The target is a reactive intermediate/imine deaminase from Microbacteriaceae. Its site consists of helical surface and neighbouring loops, mixing charged side chains with nonpolar patches, and the binder is a nanobody.

Target sequence: MTGPDRSGRPEAVLRRIPAEAEADALSADAVVVAGTVYSTVIPTDEHDELAGSTIESQAEQAIANLDAVLRSAGSDLASIAHLTIHLTDISRDRAGFNAVYREWFPSDRVPVRCAVGVAALARPGMLVELTAIAAVTAPSGR

Starting nanobody: QVQLQESGGGLVQAGGSLRLSCAASGSITSKHVMGWYRQAPGKQREFVAISIRKYTFYAGSVKGRFTISRDNAKNTVYLQMNSLEPEDTAVYYCNVTINFKDYWGQGTQVTVSA

The two are predicted to dock like this:
């Protein structure tokens, strides 16, 4: 339950996904606040293993993971406002990432995006991590 | 315009199973997202499962108990629900996303009695 703080201002309402965190979790899958979804995903499969060793396999897994997380938060890929693409080797992997990306993001529905090279990501062999800011969407047909 | 028809809902005792089906009109390929959502009385519609390309994803509350599958030749998505609990009681909606446009069915009621 949220209510005003001691100053009389309403406290921010955050909806975390999942609503109950796993023991010792460091992050939620997504947080929703004021109609906005915040999420980051890594390219792990259902067994928490990296999806292969190529940028193409990891990009596809990461984008699929992102769509699922966003849908769990009432959003989807079409509702992404801003996408940050973290690559451990941007000069090598930008083109391969973009080839996969085009299969998932048609040119009339693209977010604002930023692709950056980073020195490392949290797991050995991880080539990409995606951070998204998205809008919660109203259900169609209601 | 894509039309969706759910079937397979009903009343079942806790611990039981149901299989939901959703047939879509029109051409659906593996690149299109097909999925299931549910809405319990007094609650917002929530994500249950999706199938896209070779990938399937589940809400944490149903993982291990529910299985989504699809038959693209029949334009049909299925939800096998095992080990049902009273908290699974809801109207279950089929969803298809084509070119970022969502299509929804009318829903099918699932009621799990204690």
């Amino acid at each position: 339950m949220t209510g005003p703080d001691r100053s009389g201002r309403p406290e921010a309402v955050l909806r975390r996904i999942p609503a109950e965190a796993e023991a010792d979790a460091l992050s939620a899958d997504a947080v929703v606040v004021a109609g906005t979804v915040y999420s980051t995903v890594i390219p792990t499969d259902e067994h928490d293993e990296l999806a292969g060793s190529t940028i193409e396999s990891q990009a596809e897994q990461a984008i699929a993971n992102l769509d699922a997380v966003l849908r769990s938060a009432g959003s989807d890929l079409a509702s992404i406002a801003h996408l940050t693409i973290h690559l451990t080797d941007i000069s090598r992997d930008r083109a391969g990432f973009n080839a996969v990306y085009r299969e998932w993001f048609p040119s009339d529905r693209v977010p604002v995006r930023c692709a950056v090279g980073v020195a490392a990501l949290a797991r050995p062999g991880m080539l990409v991590e995606l951070t998204a800011i998205a809008a919660v969407t109203a259900p169609s047909g209601r | 315009q894509v039309q969706l028809q759910e079937s397979g809902g009903g009343l079942v005792q806790a611990g039981g199973s149901l299989r939901l089906s959703c047939a879509a009109s029109g051409s659906i390929t593996s690149k299109h997202v097909m999925g299931w959502y549910r809405q319990a009385p007094g609650k917002q519609r929530e994500f249950v499962a999706i199938s896209i390309r070779k990938y399937t994803f589940y809400a944490g509350s149903v993982k291990g108990r529910f299985t989504i599958s699809r038959d693209n030749a029949k334009n049909t998505v299925y939800l096998q629900m095992n080990s049902l609990e009273p908290e699974d009681t809801a109207v279950y909606y089929c969803n298809v996303t084509i070119n970022f446009k969502d299509y929804w069915g009318q829903g099918t009621q699932v009621t799990v009695s204690a």

All structures and binding effects here are computed predictions, not measurements. Numbering runs sequentially along each chain rather than following an antibody scheme. Every swap is made in the binder, on the running best.

## Round 1: Positions 55 and 101

Binder Tyr55 in CDR2 rests against target Glu60, Gln61 and Ala64, while Lys101 in CDR3 has no steady partner. What does Tyr55Phe + Lys101Arg do?

Result: The pair comes out far ahead in the prediction and becomes the running best. Phe55 keeps those contacts and adds target Trp104, and binder Lys54 gains a salt bridge to Glu60. Arg101 remains unengaged, so shedding the hydroxyl is the likelier cause, though neither swap is tested alone.

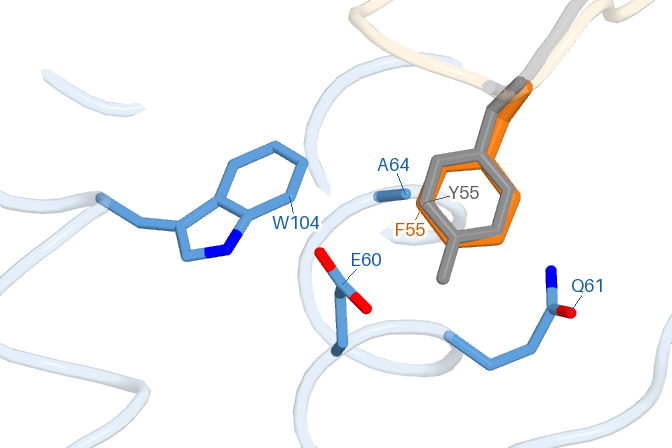
Tyr55Phe beside target Glu60, Gln61, Ala64 and Trp104, with the old side chain gray, the new one orange and target residues blue. Here and below, any dashes link polar atoms that lie close in one sampled model; the description keeps to bonds found in a majority of the models.

## Round 2: Positions 57 and 97

Phe57 in CDR2 covers target Ala64, Asn65 and Ala68, and Thr97 in CDR3 hydrogen-bonds to target Arg71. How does Phe57Thr + Thr97Ser fare?

Result: It scores far below the running best, with no reliable bound arrangement. Threonine may be too small to cover the alanines, but Ser97 could share the blame.

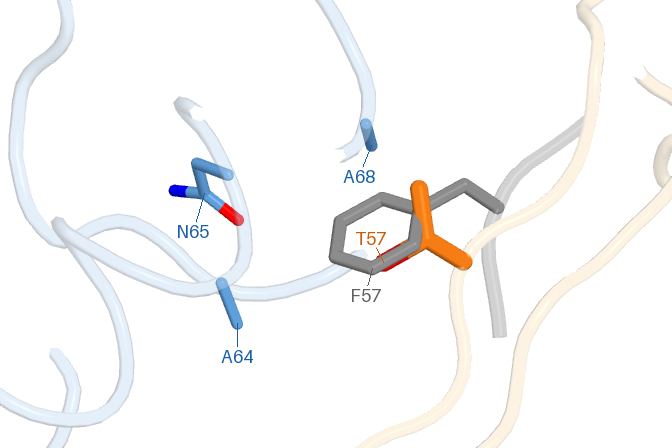
Phe57Thr with target Ala64, Asn65 and Ala68.

## Round 3: Positions 52 and 57

Ile52 in CDR2 touches target Asp67, Ala68 and Trp104, beside the alanine patch under binder Phe57. What follows from Ile52Arg + Phe57Glu?

Result: The modelled interaction gets much weaker, and the nanobody cannot be placed with confidence. Burying charges against largely nonpolar surface is probably costly.

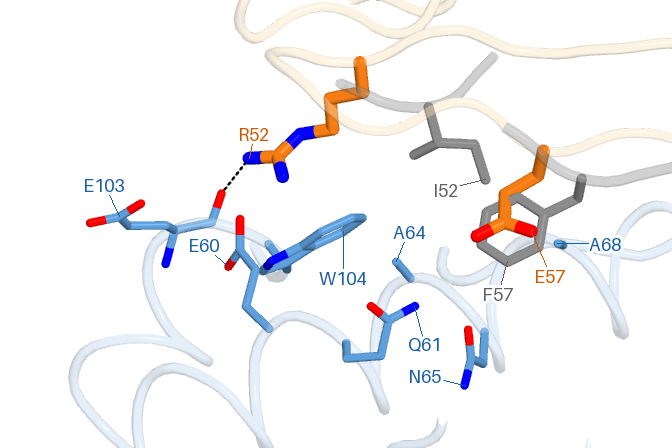
Ile52Arg + Phe57Glu near target Ala64, Asn65, Ala68 and Trp104.

## Round 4: Positions 33 and 55

Val33 in CDR1 leans on target Arg71, and Phe55 meets target Glu60, Gln61, Ala64 and Trp104. Where does Val33Glu + Phe55Arg land?

Result: Far behind in the prediction, without a trustworthy pose. Each new charge has an opposite one nearby, but pairing may not repay the lost packing.

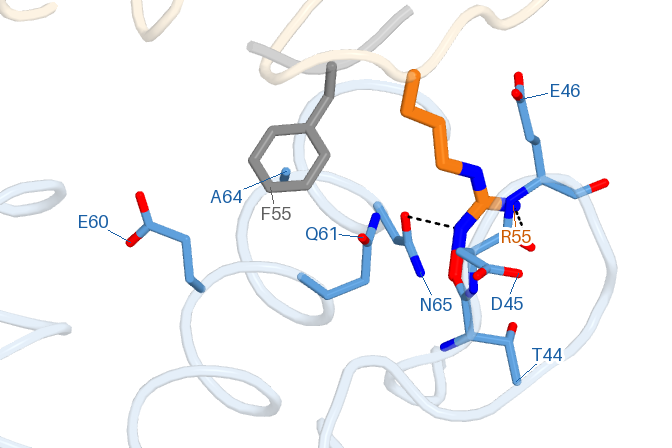
Phe55Arg among target residues including Asp45, Glu46, Glu60 and Gln61.

## Round 5: Positions 54 and 57

Lys54 in CDR2 pairs with target Glu60, while Phe57 lies over the target's Ala64 and Ala68. What about Lys54Asn + Phe57Ile?

Result: The swaps are predicted to impair binding greatly, leaving the geometry uncertain. A branched side chain may substitute poorly for a flat ring, although losing the lysine's charge could also matter.

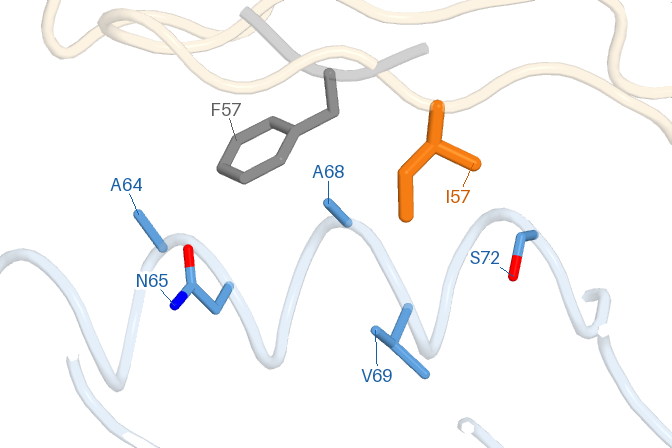
Phe57Ile with target Ala64, Asn65, Ala68, Val69 and Ser72.

## Round 6: Position 53

Arg53 in CDR2 hydrogen-bonds to the backbone of target Glu103 and lies against Trp104. What does Arg53Val do alone?

Result: It scores far below the running best. Val53 only grazes target Glu60, and binder Lys54 loses its salt bridge. New contacts elsewhere apparently cannot make up for arginine's reach and charge.

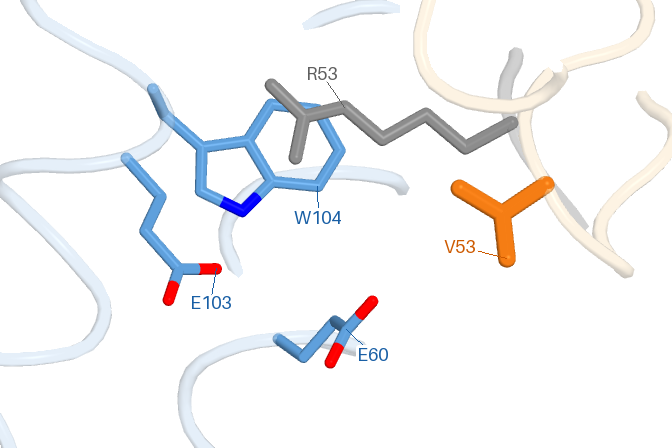
Arg53Val with target Glu60, Glu103 and Trp104.

## Round 7: Position 53 again

Starting from the same contacts with target Glu103 and Trp104, how does Arg53Tyr compare with the running best?

Result: The modelled interaction gets weaker. Tyr53 still meets Trp104 but lacks the bond to Glu103, suggesting that bulk supplies only part of what arginine offers.

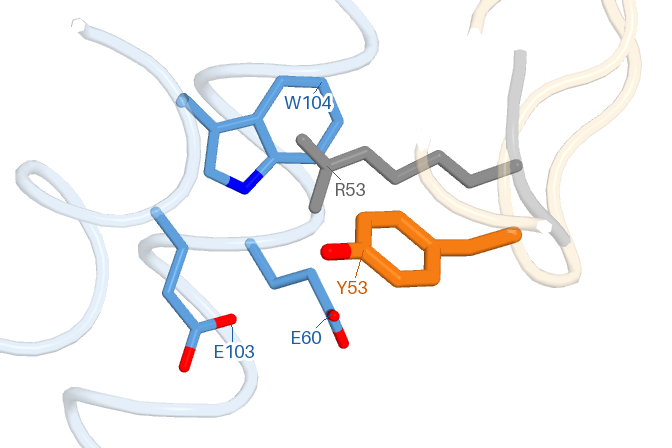
Arg53Tyr beside target Glu60, Glu103 and Trp104.

## Round 8: Positions 53 and 57

Arg53 engages target Glu103 and Trp104, and Phe57 spans target Ala64, Asn65 and Ala68. What happens with Arg53Gly + Phe57Pro?

Result: The design falls far behind in the prediction, and no dependable complex emerges. Both large side chains are gone, and glycine and proline may also disturb the backbone.

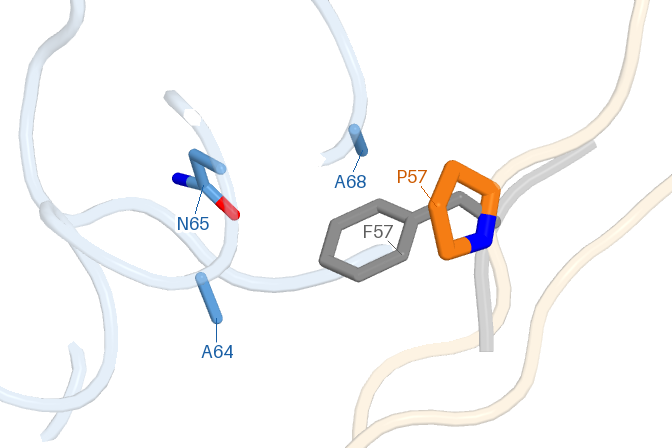
Phe57Pro with target Ala64, Asn65 and Ala68.

## Round 9: Position 100

Phe100 in CDR3 touches Ala78 and Pro106 in the target's loops. What is the effect of Phe100Leu?

Result: It is predicted to improve binding and is carried forward. Leu100 keeps both contacts and adds target Leu77, Phe105 and Arg109, probably because its shape fits this recess better. Binder Tyr37 and Asn95 gain hydrogen bonds to target Arg71. Meanwhile, binder Lys54 loses its salt bridge, and Arg53 trades its backbone bond for salt bridges.

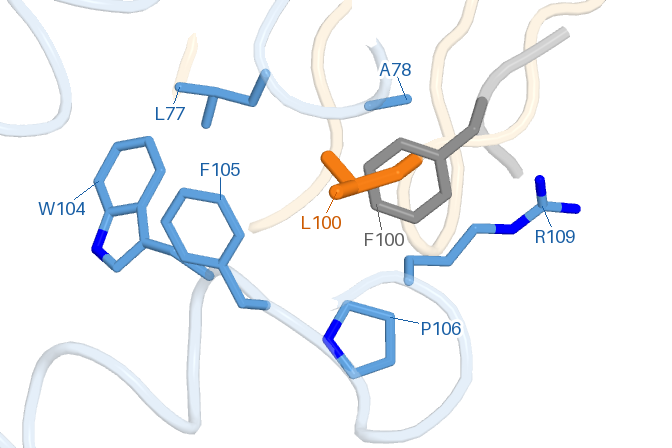
Phe100Leu among target Leu77, Ala78, Phe105, Pro106 and Arg109.

## Round 10: Positions 33 and 57

Val33 now only brushes target Asp67 and Arg71, while Phe57 still covers target Ala64, Asn65 and Ala68. How does Val33Asp + Phe57Gln turn out?

Result: The modelled interaction gets much weaker. Asp33 forms a salt bridge with Arg71 but sits close to the like-charged Asp67, and Gln57 retains only Ala68. Repulsion and reduced coverage plausibly both contribute.

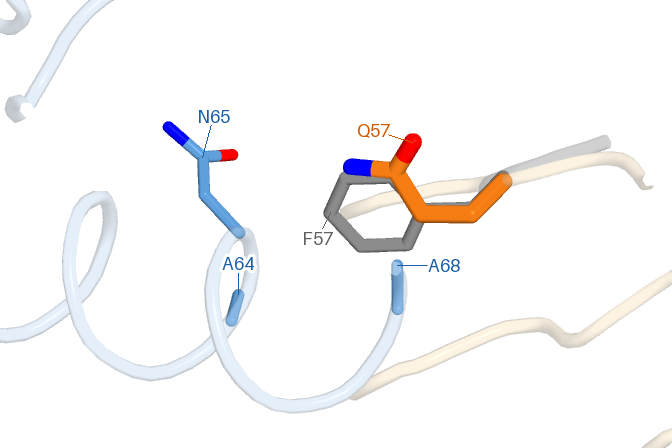
Phe57Gln with target Ala64, Asn65 and Ala68.

## Round 11: Positions 53 and 55

Arg53 now pairs with target Glu60 and Glu103 while resting on Trp104, and Phe55 touches target Glu60, Gln61 and Ala64. What does Arg53Gln + Phe55Leu bring?

Result: It scores below the running best. Gln53 makes just a hydrogen bond to Glu60, and Leu55 touches only Gln61. The missing salt bridges are a likely cost, though this round cannot separate the swaps.

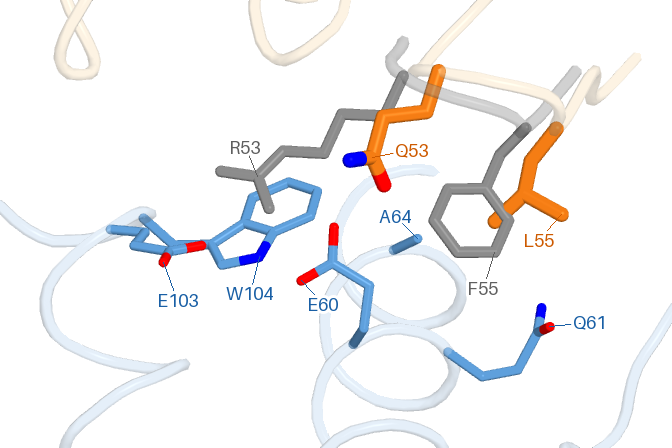
Arg53Gln + Phe55Leu with target Glu60, Gln61, Ala64, Glu103 and Trp104.

## Round 12: Positions 52 and 102

Ile52 contacts target Trp104, and Asp102 in CDR3 sits near target Asp76. Which way does Ile52Val + Asp102Asn go?

Result: The pair comes out ahead in the prediction, and both swaps join the running best. Val52 still meets Trp104, while Asn102 hydrogen-bonds to Asp76. Replacing repulsion with a bond is the likeliest explanation, though valine may contribute.

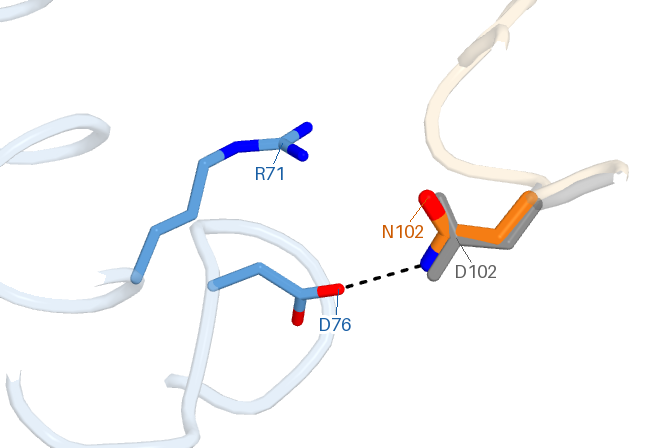
Asp102Asn with target Arg71 and Asp76.

## Round 13: Positions 53 and 102

Arg53 bridges target Glu60 and Glu103, and Asn102 bonds to target Asp76. What comes of Arg53His + Asn102Asp?

Result: This combination is predicted to impair binding. His53 touches target Glu60 and Trp104 without salt bridges, and Asp102 again faces a like charge. Both probably match these acidic spots less well.

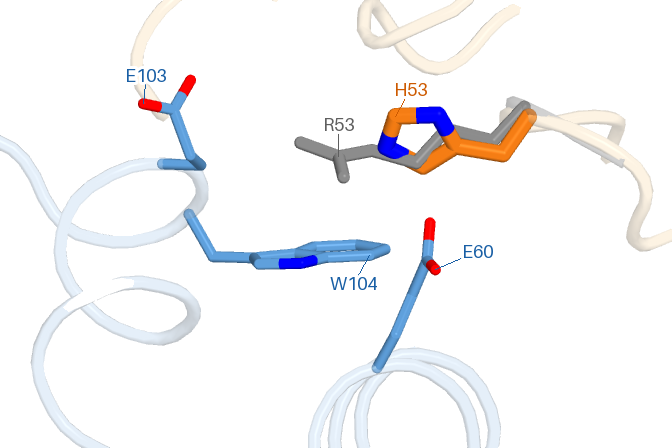
Arg53His with target Glu60, Glu103 and Trp104.

## Round 14: Positions 33 and 99

Val33 has only slight contact with target Asp67 and Arg71, as does Asn99 in CDR3 with target Pro106 and Arg109. How does Val33Lys + Asn99Arg do?

Result: It scores far below the running best, with no convincing placement. No contacts are available to explain this, but each swap puts a long, positive side chain near a target arginine, which may repel it.

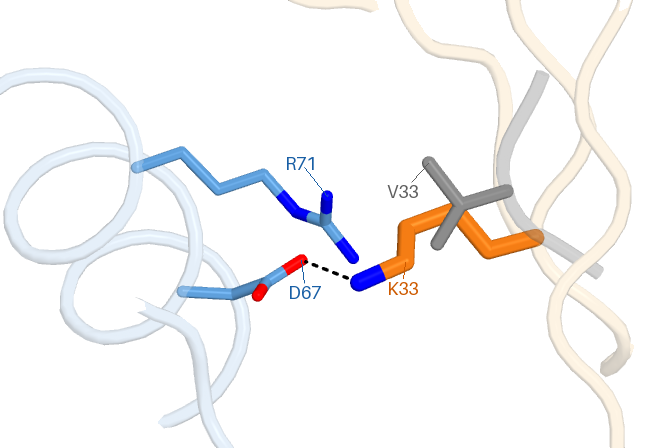
Val33Lys with target Asp67 and Arg71.

## Round 15: Positions 55 and 101

Phe55 lies against target Glu60, Gln61 and Ala64, and Arg101 now touches the like-charged target Arg109. What does Phe55Leu + Arg101Ile change?

Result: The prediction is about level, so the running best stays. Leu55 keeps only Gln61, while Ile101 meets Arg109 without repulsion. A loss and a gain may cancel, or both effects may be small.

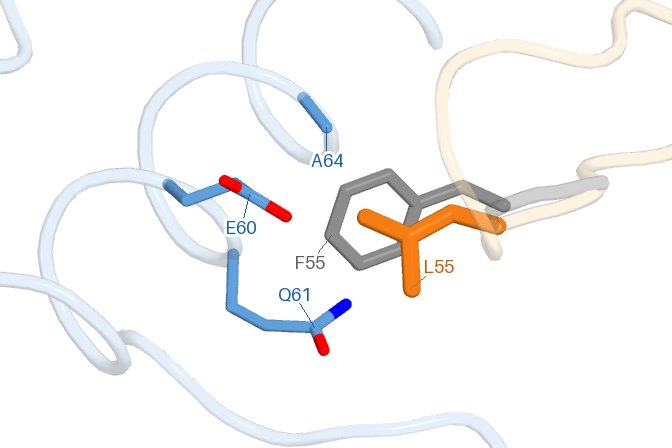
Phe55Leu with target Glu60, Gln61 and Ala64.

## What this target asks of a binder

The overall best is the round 12 design, carrying Ile52Val + Tyr55Phe + Phe100Leu + Lys101Arg + Asp102Asn. It comes out far ahead of the start in the prediction, with a confidently modelled interface.

Final nanobody: QVQLQESGGGLVQAGGSLRLSCAASGSITSKHVMGWYRQAPGKQREFVAISVRKFTFYAGSVKGRFTISRDNAKNTVYLQMNSLEPEDTAVYYCNVTINLRNYWGQGTQVTVSA

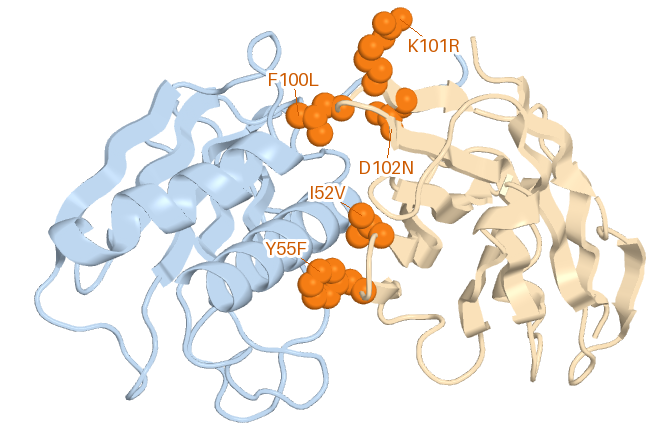
The final complex, with the target pale blue, the binder pale orange and side chains that differ from the start as orange spheres.

In CDR2, the predictions favor arginine at 53, long and positive enough to pair with target Glu60 and Glu103 while lying on Trp104. They favor phenylalanine at 57 over target Ala64 and Ala68, although every replacement there comes with a second swap. Nonpolar residues at 52 and 55 complete this face.

In CDR3, they favor leucine at 100 for the nonpolar loop recess and, less certainly, a neutral hydrogen-bonding residue at 102 beside target Asp76. Binder Tyr37, Asn95 and Thr97 supply hydrogen bonds to target Arg71, with binder Phe47 and Ile50 packed alongside.

The predictions argue against shortening or neutralizing binder Arg53, removing the ring at 57, and introducing charges at 52 or 55. Judging from paired swaps, they also disfavor an acid at 102 and either charge at 33, where target Asp67 and Arg71 offer a like charge to both signs.